Researcher: The target is a GFA family protein from Paracoccaceae: MAQGVEGRCLCGAITIEVGIHRAETGACHCARCRRWSGVALNVFTAAPDQVTVTGEVAIYESEIAERAFCPRCGTSLWLQNPGEDYEFMVGIFDGAKDYPLISEIYIDRAFASCRFAGEHTRSTQADYEAKHPHIAEVD

The starting binder is this nanobody: QLQLVESGGGLVQAGGSLRLSCTASGSAHSMGWFRQGPGKEREFVAVIWLRTGYTVYVDSVKGRFTISRDNAKNTLYLQMNSLKSEDTAVYYCAAKALISGIYKPYWGKGTRVTVSS

Co-folded model of the target and the binder:
Amino acid sequence: MAQGVEGRCLCGAITIEVGIHRAETGACHCARCRRWSGVALNVFTAAPDQVTVTGEVAIYESEIAERAFCPRCGTSLWLQNPGEDYEFMVGIFDGAKDYPLISEIYIDRAFASCRFAGEHTRSTQADYEAKHPHIAEVD
Amino acid sequence: QLQLVESGGGLVQAGGSLRLSCTASGSAHSMGWFRQGPGKEREFVAVIWLRTGYTVYVDSVKGRFTISRDNAKNTLYLQMNSLKSEDTAVYYCAAKALISGIYKPYWGKGTRVTVSS
Repeated sequence: MAQGVEGRCLCGAITIEVGIHRAETGACHCARCRRWSGVALNVFTAAPDQVTVTGEVAIYESEIAERAFCPRCGTSLWLQNPGEDYEFMVGIFDGAKDYPLISEIYIDRAFASCRFAGEHTRSTQADYEAKHPHIAEVD
Repeated sequence: QLQLVESGGGLVQAGGSLRLSCTASGSAHSMGWFRQGPGKEREFVAVIWLRTGYTVYVDSVKGRFTISRDNAKNTLYLQMNSLKSEDTAVYYCAAKALISGIYKPYWGKGTRVTVSS
């Protein structure tokens, strides 16, 4: 468990304080995550009671989740499924620089240039959606 | 500040129906219902995205509960059918909103639902 990190968008208008959380990341290669992040979504999770968001954040509402971003500079901040933990873009938190990648999902959708090296779990779209039927991804 | 006021809780027999209401004092990005049974953690029940109308339910209530919103009245509803004893809980209305530069969830005080066998 990690203790306390602070993140910010590129322009600094949005800041995020995260308390206790697991110091590890997971990546998603689905089409929605790819288009929103520009590469692959790479996130760590935190419970809502550990999170303080300050600033005029913008929210993109989809059929399954909210995606938060800074309307001034465009930085992607987090994804959150209803009733679930926040999934924070790891790259906006300097304190998360040493967090290991422990999983990749939608690996069958990964662009060749965006696959992560190393030993960790990898799940296909079919495997992931069998466990999460309310989350359906299409290109 | 955003205020949420629930109503419609009560005692109902298993297999019965109940409709909860939640009136909000302002706008939100999403509204939903959580519940807390005796000695248990608060759990997600259902949410509706206010701009798009999309809904999500926890598996245990899917097909039995329906979340809806009357935008003109700023009121959220939860229609609960085929109630079971495990549905007994305090039901909380929740909303996520950006108020005075802070984006966070807001909670109602709750309304009690008791399902008797």

Modeller: All structures and binding outcomes here are computed, not measured.

Researcher: Does the binder swap R51K undermine what the starting design already does well?

Modeller: No, it is predicted to build on it. Lysine keeps the backbone hydrogen bond that arginine makes to target E61, and neighbouring binder T52 now rests against E61 too. The slimmer side chain may let this loop settle closer. This design becomes the parent sequence.

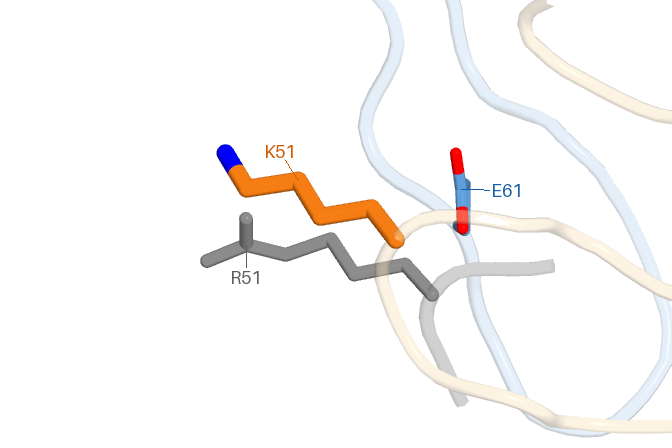
R51K beside target E61, with the old side chain in gray, the new one in orange and the target in blue. Throughout, dashed lines are the polar contacts of just the one model drawn; the text counts only contacts that most of the models share.

Researcher: Following W49R, how does binding compare with the parent sequence?

Modeller: It is predicted to be far worse. Binder W49 lies against target E61, A65, E66 and P82, whereas the arginine design has no reliable placement. A flexible, charged chain probably cannot replace the broad ring, even with glutamates nearby. W49 stays.

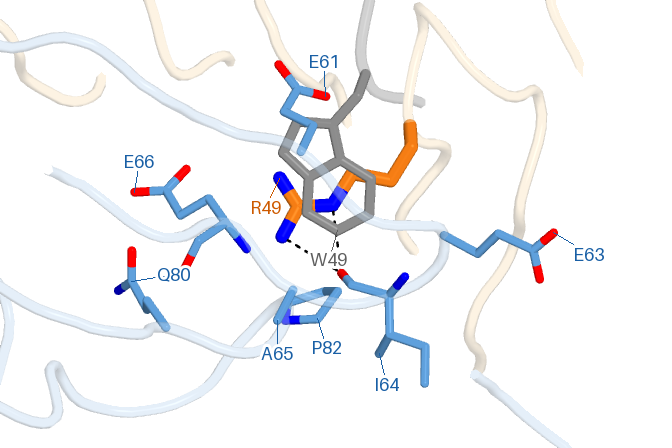
W49R among target residues including E61, A65, E66 and P82.

Researcher: Quick check on Y103F: gain, loss, or wash?

Modeller: A predicted loss. Binder Y103 pairs its backbone with target V53, nestles among V53, V57, I59 and W78, and hydrogen-bonds to E66. Phenylalanine lacks only the hydroxyl, yet the binding mode becomes uncertain, suggesting that the E66 bond matters. Tyrosine is kept.

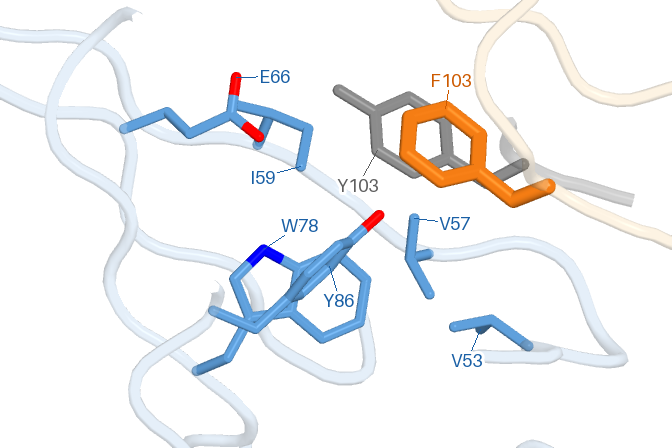
Y103F with target V53, V57, I59, E66, W78 and Y86.

Researcher: Does Y54F undermine the parent sequence?

Modeller: No, it keeps pace in the predictions. The ring still touches target S62 and E63, though no longer E61, so this hydroxyl seems dispensable. The swap is not carried forward.

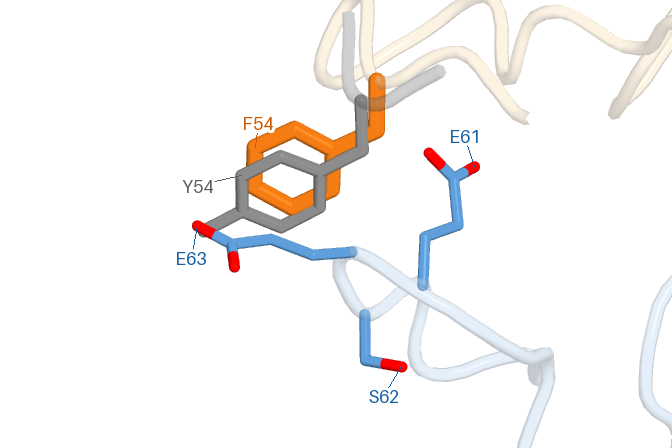
Y54F next to target E61, S62 and E63.

Researcher: How does the binder compare after T55Y?

Modeller: It is expected to bind worse, so T55 stays. Both threonine and tyrosine only graze target E63, and the contacts do not explain the drop.

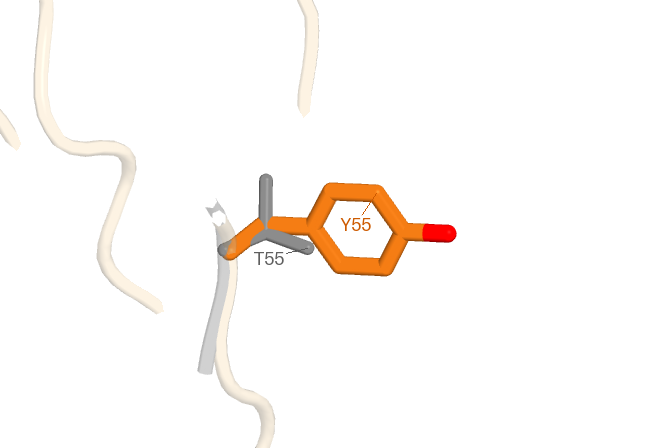
T55Y, with no target residue near enough to draw.

Researcher: Is K96E a gain, a loss, or a wash?

Modeller: A large predicted loss. Binder K96 forms a salt bridge with target E66 and hydrogen-bonds to Q80 and Y86. With glutamate, no convincing complex emerges. Reversing the charge likely turns attraction to E66 into repulsion, and it removes a hydrogen-bond donor. Lysine remains.

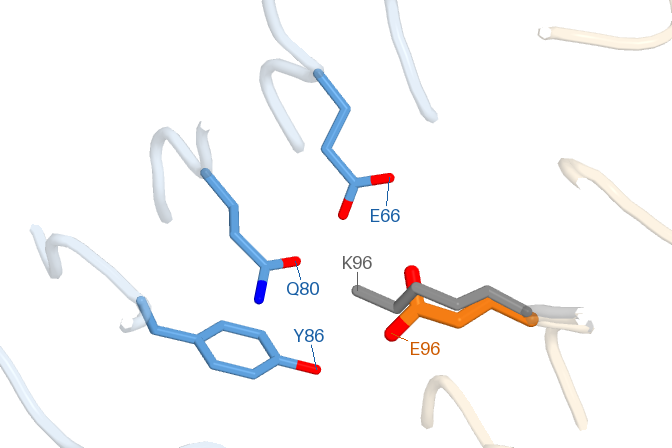
K96E laid onto the parent's pose, with target E66, Q80 and Y86.

Researcher: Does G101Y undercut what the parent sequence does well?

Modeller: Yes, modelled binding falls sharply. Binder G101 makes a backbone-to-backbone hydrogen bond with target G55, and the tyrosine design cannot be placed with confidence. A bulky ring may be hard to accommodate where the chains run so close. The swap is dropped.

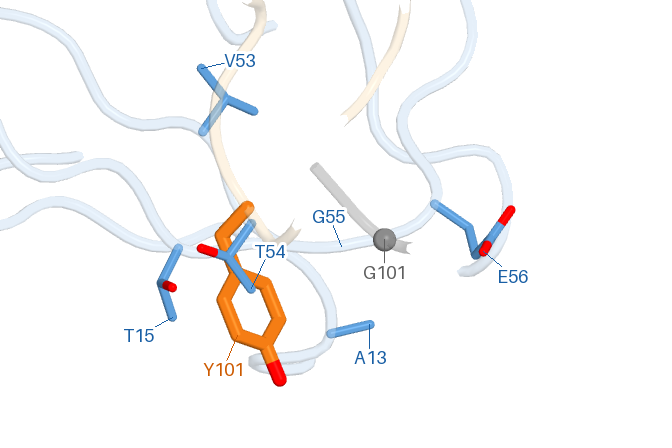
G101Y overlaid on the parent's pose, near target V53, T54, G55 and E56.

Researcher: Following W49H/G101H, how does the design compare?

Modeller: It is predicted to bind far worse and is set aside. No dependable pose remains. Histidine offers less surface than binder W49 to the patch around target A65 and P82, while binder H101 adds bulk at the backbone contact with target G55. Either swap, or both, could be responsible.

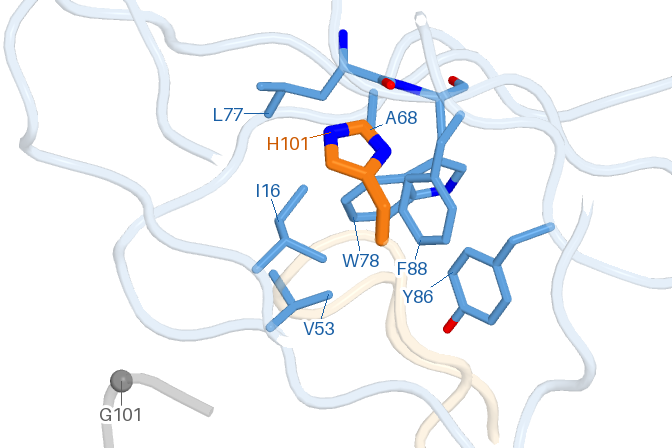
G101H laid onto the parent's pose, with target residues including V53, W78 and Y86.

Researcher: And T55R: gain, loss, or wash?

Modeller: A computed wash. Threonine's faint touch on target E63 gives way to no consistent contact, so the added charge apparently finds no partner. The parent sequence is unchanged.

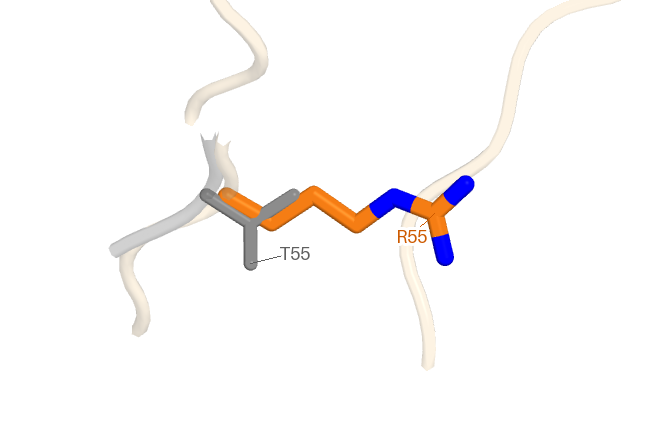
T55R, with no target residue within drawing range.

Researcher: Does I102F undermine the parent sequence?

Modeller: Yes, severely, in the predictions. Binder I102 only brushes target V53, yet phenylalanine leaves the complex unresolved. That light contact does not explain such a drop, though the ring might disturb the loop carrying binder G101 and Y103. Isoleucine stays.

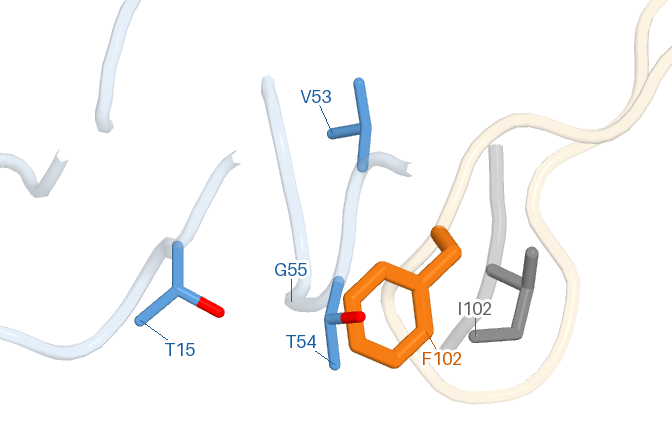
I102F overlaid on the parent's pose, with target T15, V53, T54 and G55.

Researcher: How does T52S/G101N compare with the parent sequence?

Modeller: It is predicted to bind better. Binder S52 keeps threonine's hydrogen bonds and packing with target E61, and binder N101 keeps the backbone bond to target G55. Binder K51 loses its backbone bond to E61. These contacts give no clear reason for the gain, and neither swap can be credited alone. Both join R51K in the parent sequence.

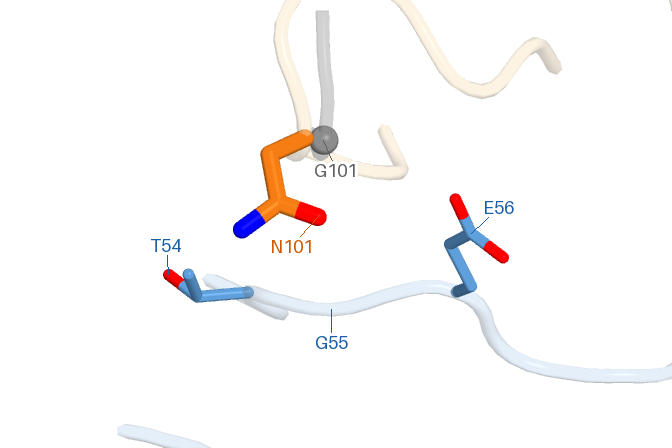
G101N beside target T54, G55 and E56.

Researcher: Quick check on S52Y/L98D: gain, loss, or wash?

Modeller: A large predicted loss, with no trustworthy pose. In the parent sequence, binder S52 hydrogen-bonds to target E61 and binder L98 leans on target E56. Tyrosine could crowd E61 and aspartate could repel E56, but their effects cannot be separated. Neither is kept.

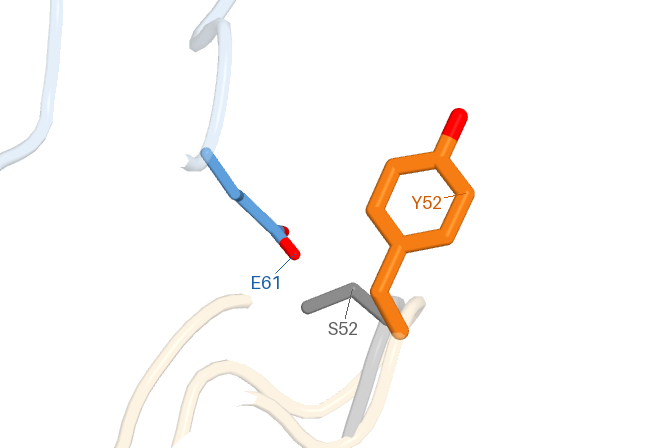
S52Y laid onto the parent's pose, beside target E61.

Researcher: Does H29F undermine anything?

Modeller: No, predicted binding holds level. Both rings sit against target I59, which suggests that histidine's polar nitrogens are not needed there. The parent sequence retains H29.

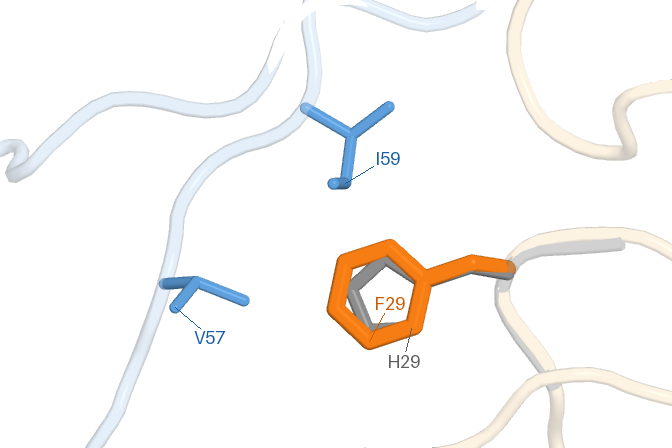
H29F near target V57 and I59.

Researcher: Following Y54R/N101Y, how does binding compare?

Modeller: It is modelled as worse. Binder R54 keeps contact with target E63 but loses S62. Binder Y101 retains the backbone bond to target G55, adds packing against G55 and E56, and hydrogen-bonds to E56. Meanwhile binder W49 loses target E66, so the new contacts may come at the cost of fit elsewhere. The pair is dropped.

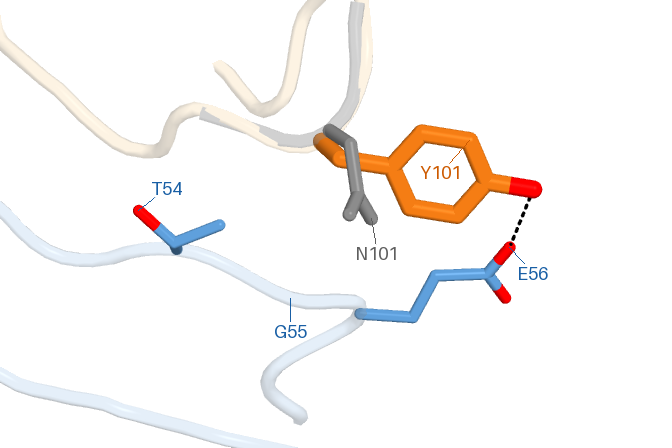
N101Y with target T54, G55 and E56.

Researcher: Y54R alone: gain, loss, or wash?

Modeller: A predicted wash, and it is not adopted. Arginine again touches target E63 without tyrosine's contact to S62. Since that is tolerated, N101Y is the likely cause of the previous design's decline.

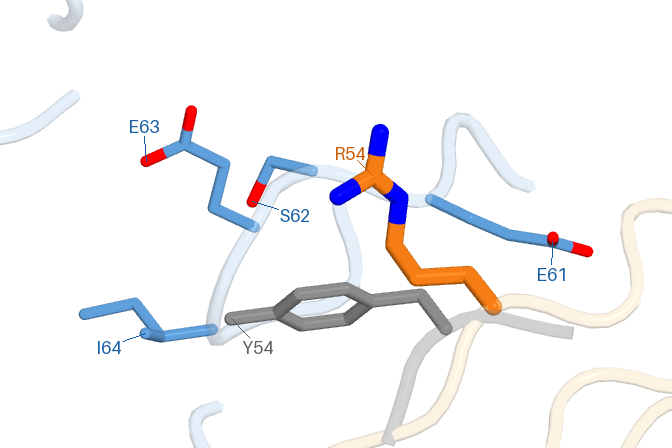
Y54R beside target E61, S62, E63 and I64.

Researcher: Does L50K/N101Q undermine the parent sequence?

Modeller: Yes, expected binding is far worse. Binder position 50 scarcely reaches target E61 with either side chain, while binder Q101 keeps the backbone bond to target G55 and adds packing and a hydrogen bond with E56. The contacts do not account for the loss or show which swap causes it. Neither goes forward.

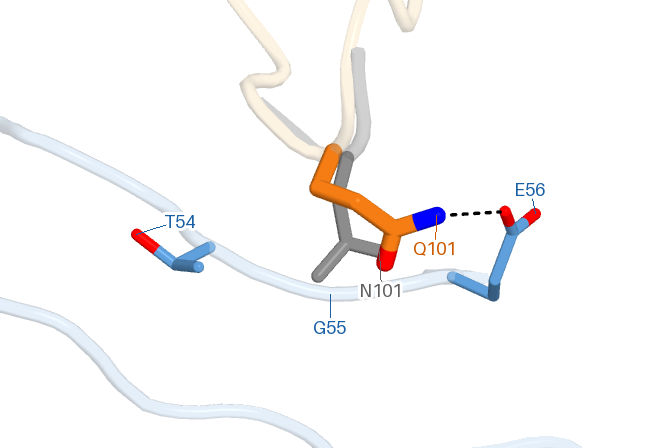
N101Q next to target T54, G55 and E56.

Researcher: How does the binder compare after Y54N?

Modeller: It is predicted to bind better. Tyrosine's packing against target S62 and E63 gives way to hydrogen bonds with the backbone of E61 and S62, and binder W49 gains contact with target I64. A short amide seems well suited to the exposed backbone here. Y54N is kept.

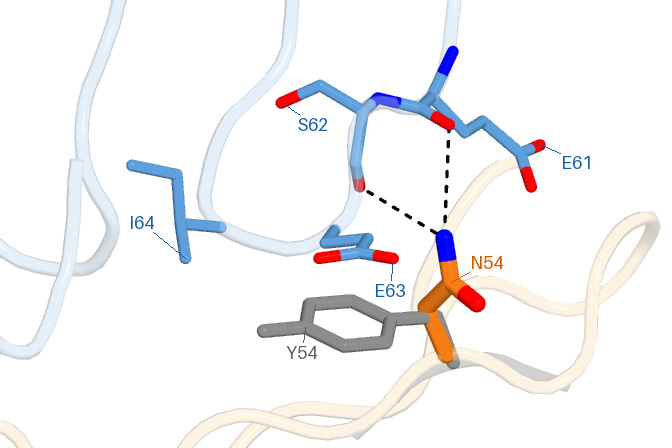
Y54N with target E61, S62, E63 and I64.

Researcher: Which design ranks highest overall?

Modeller: R51K/T52S/Y54N/G101N, with a confidently modelled interface and far better predicted binding than the start: QLQLVESGGGLVQAGGSLRLSCTASGSAHSMGWFRQGPGKEREFVAVIWLKSGNTVYVDSVKGRFTISRDNAKNTLYLQMNSLKSEDTAVYYCAAKALISNIYKPYWGKGTRVTVSS

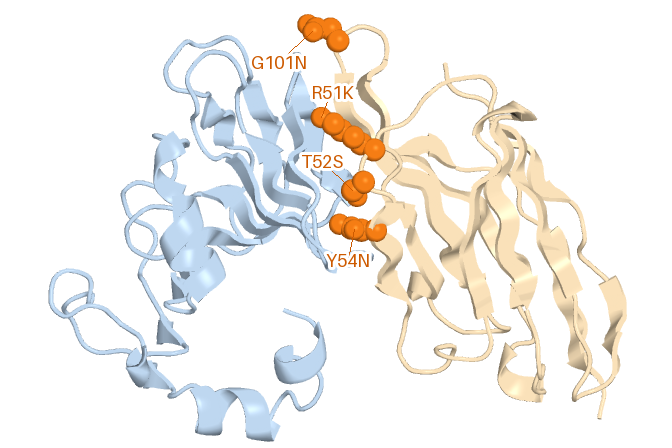
The whole final complex, with the target in pale blue, the binder in pale orange and side chains that differ from the start as orange spheres.

Researcher: What does this target want from a binder?

Modeller: The predictions favor a broad aromatic at binder 49, with tryptophan covering target I64, A65 and P82. They favor lysine at binder 96, facing target E66, Q80 and Y86, and tyrosine at binder 103, whose ring meets the hydrophobic patch of target V53, V57, I59 and W78 while its hydroxyl reaches E66. Binder F34, F44, V47 and V56 pack around target P82 and G83, though no swap tests them.

Near target E61 and S62, the top design uses small polar side chains, binder S52 and N54, with lysine preferred to arginine at 51. Binder 101 pairs with target G55 through its backbone and fares best in designs with glycine or asparagine. Binder 29 accepts histidine or phenylalanine.

The predictions argue against a negative charge at binder 96, replacing W49 with arginine, removing the Y103 hydroxyl, and placing large rings at 55, 101 or 102. Extra contacts alone do not ensure better predicted binding.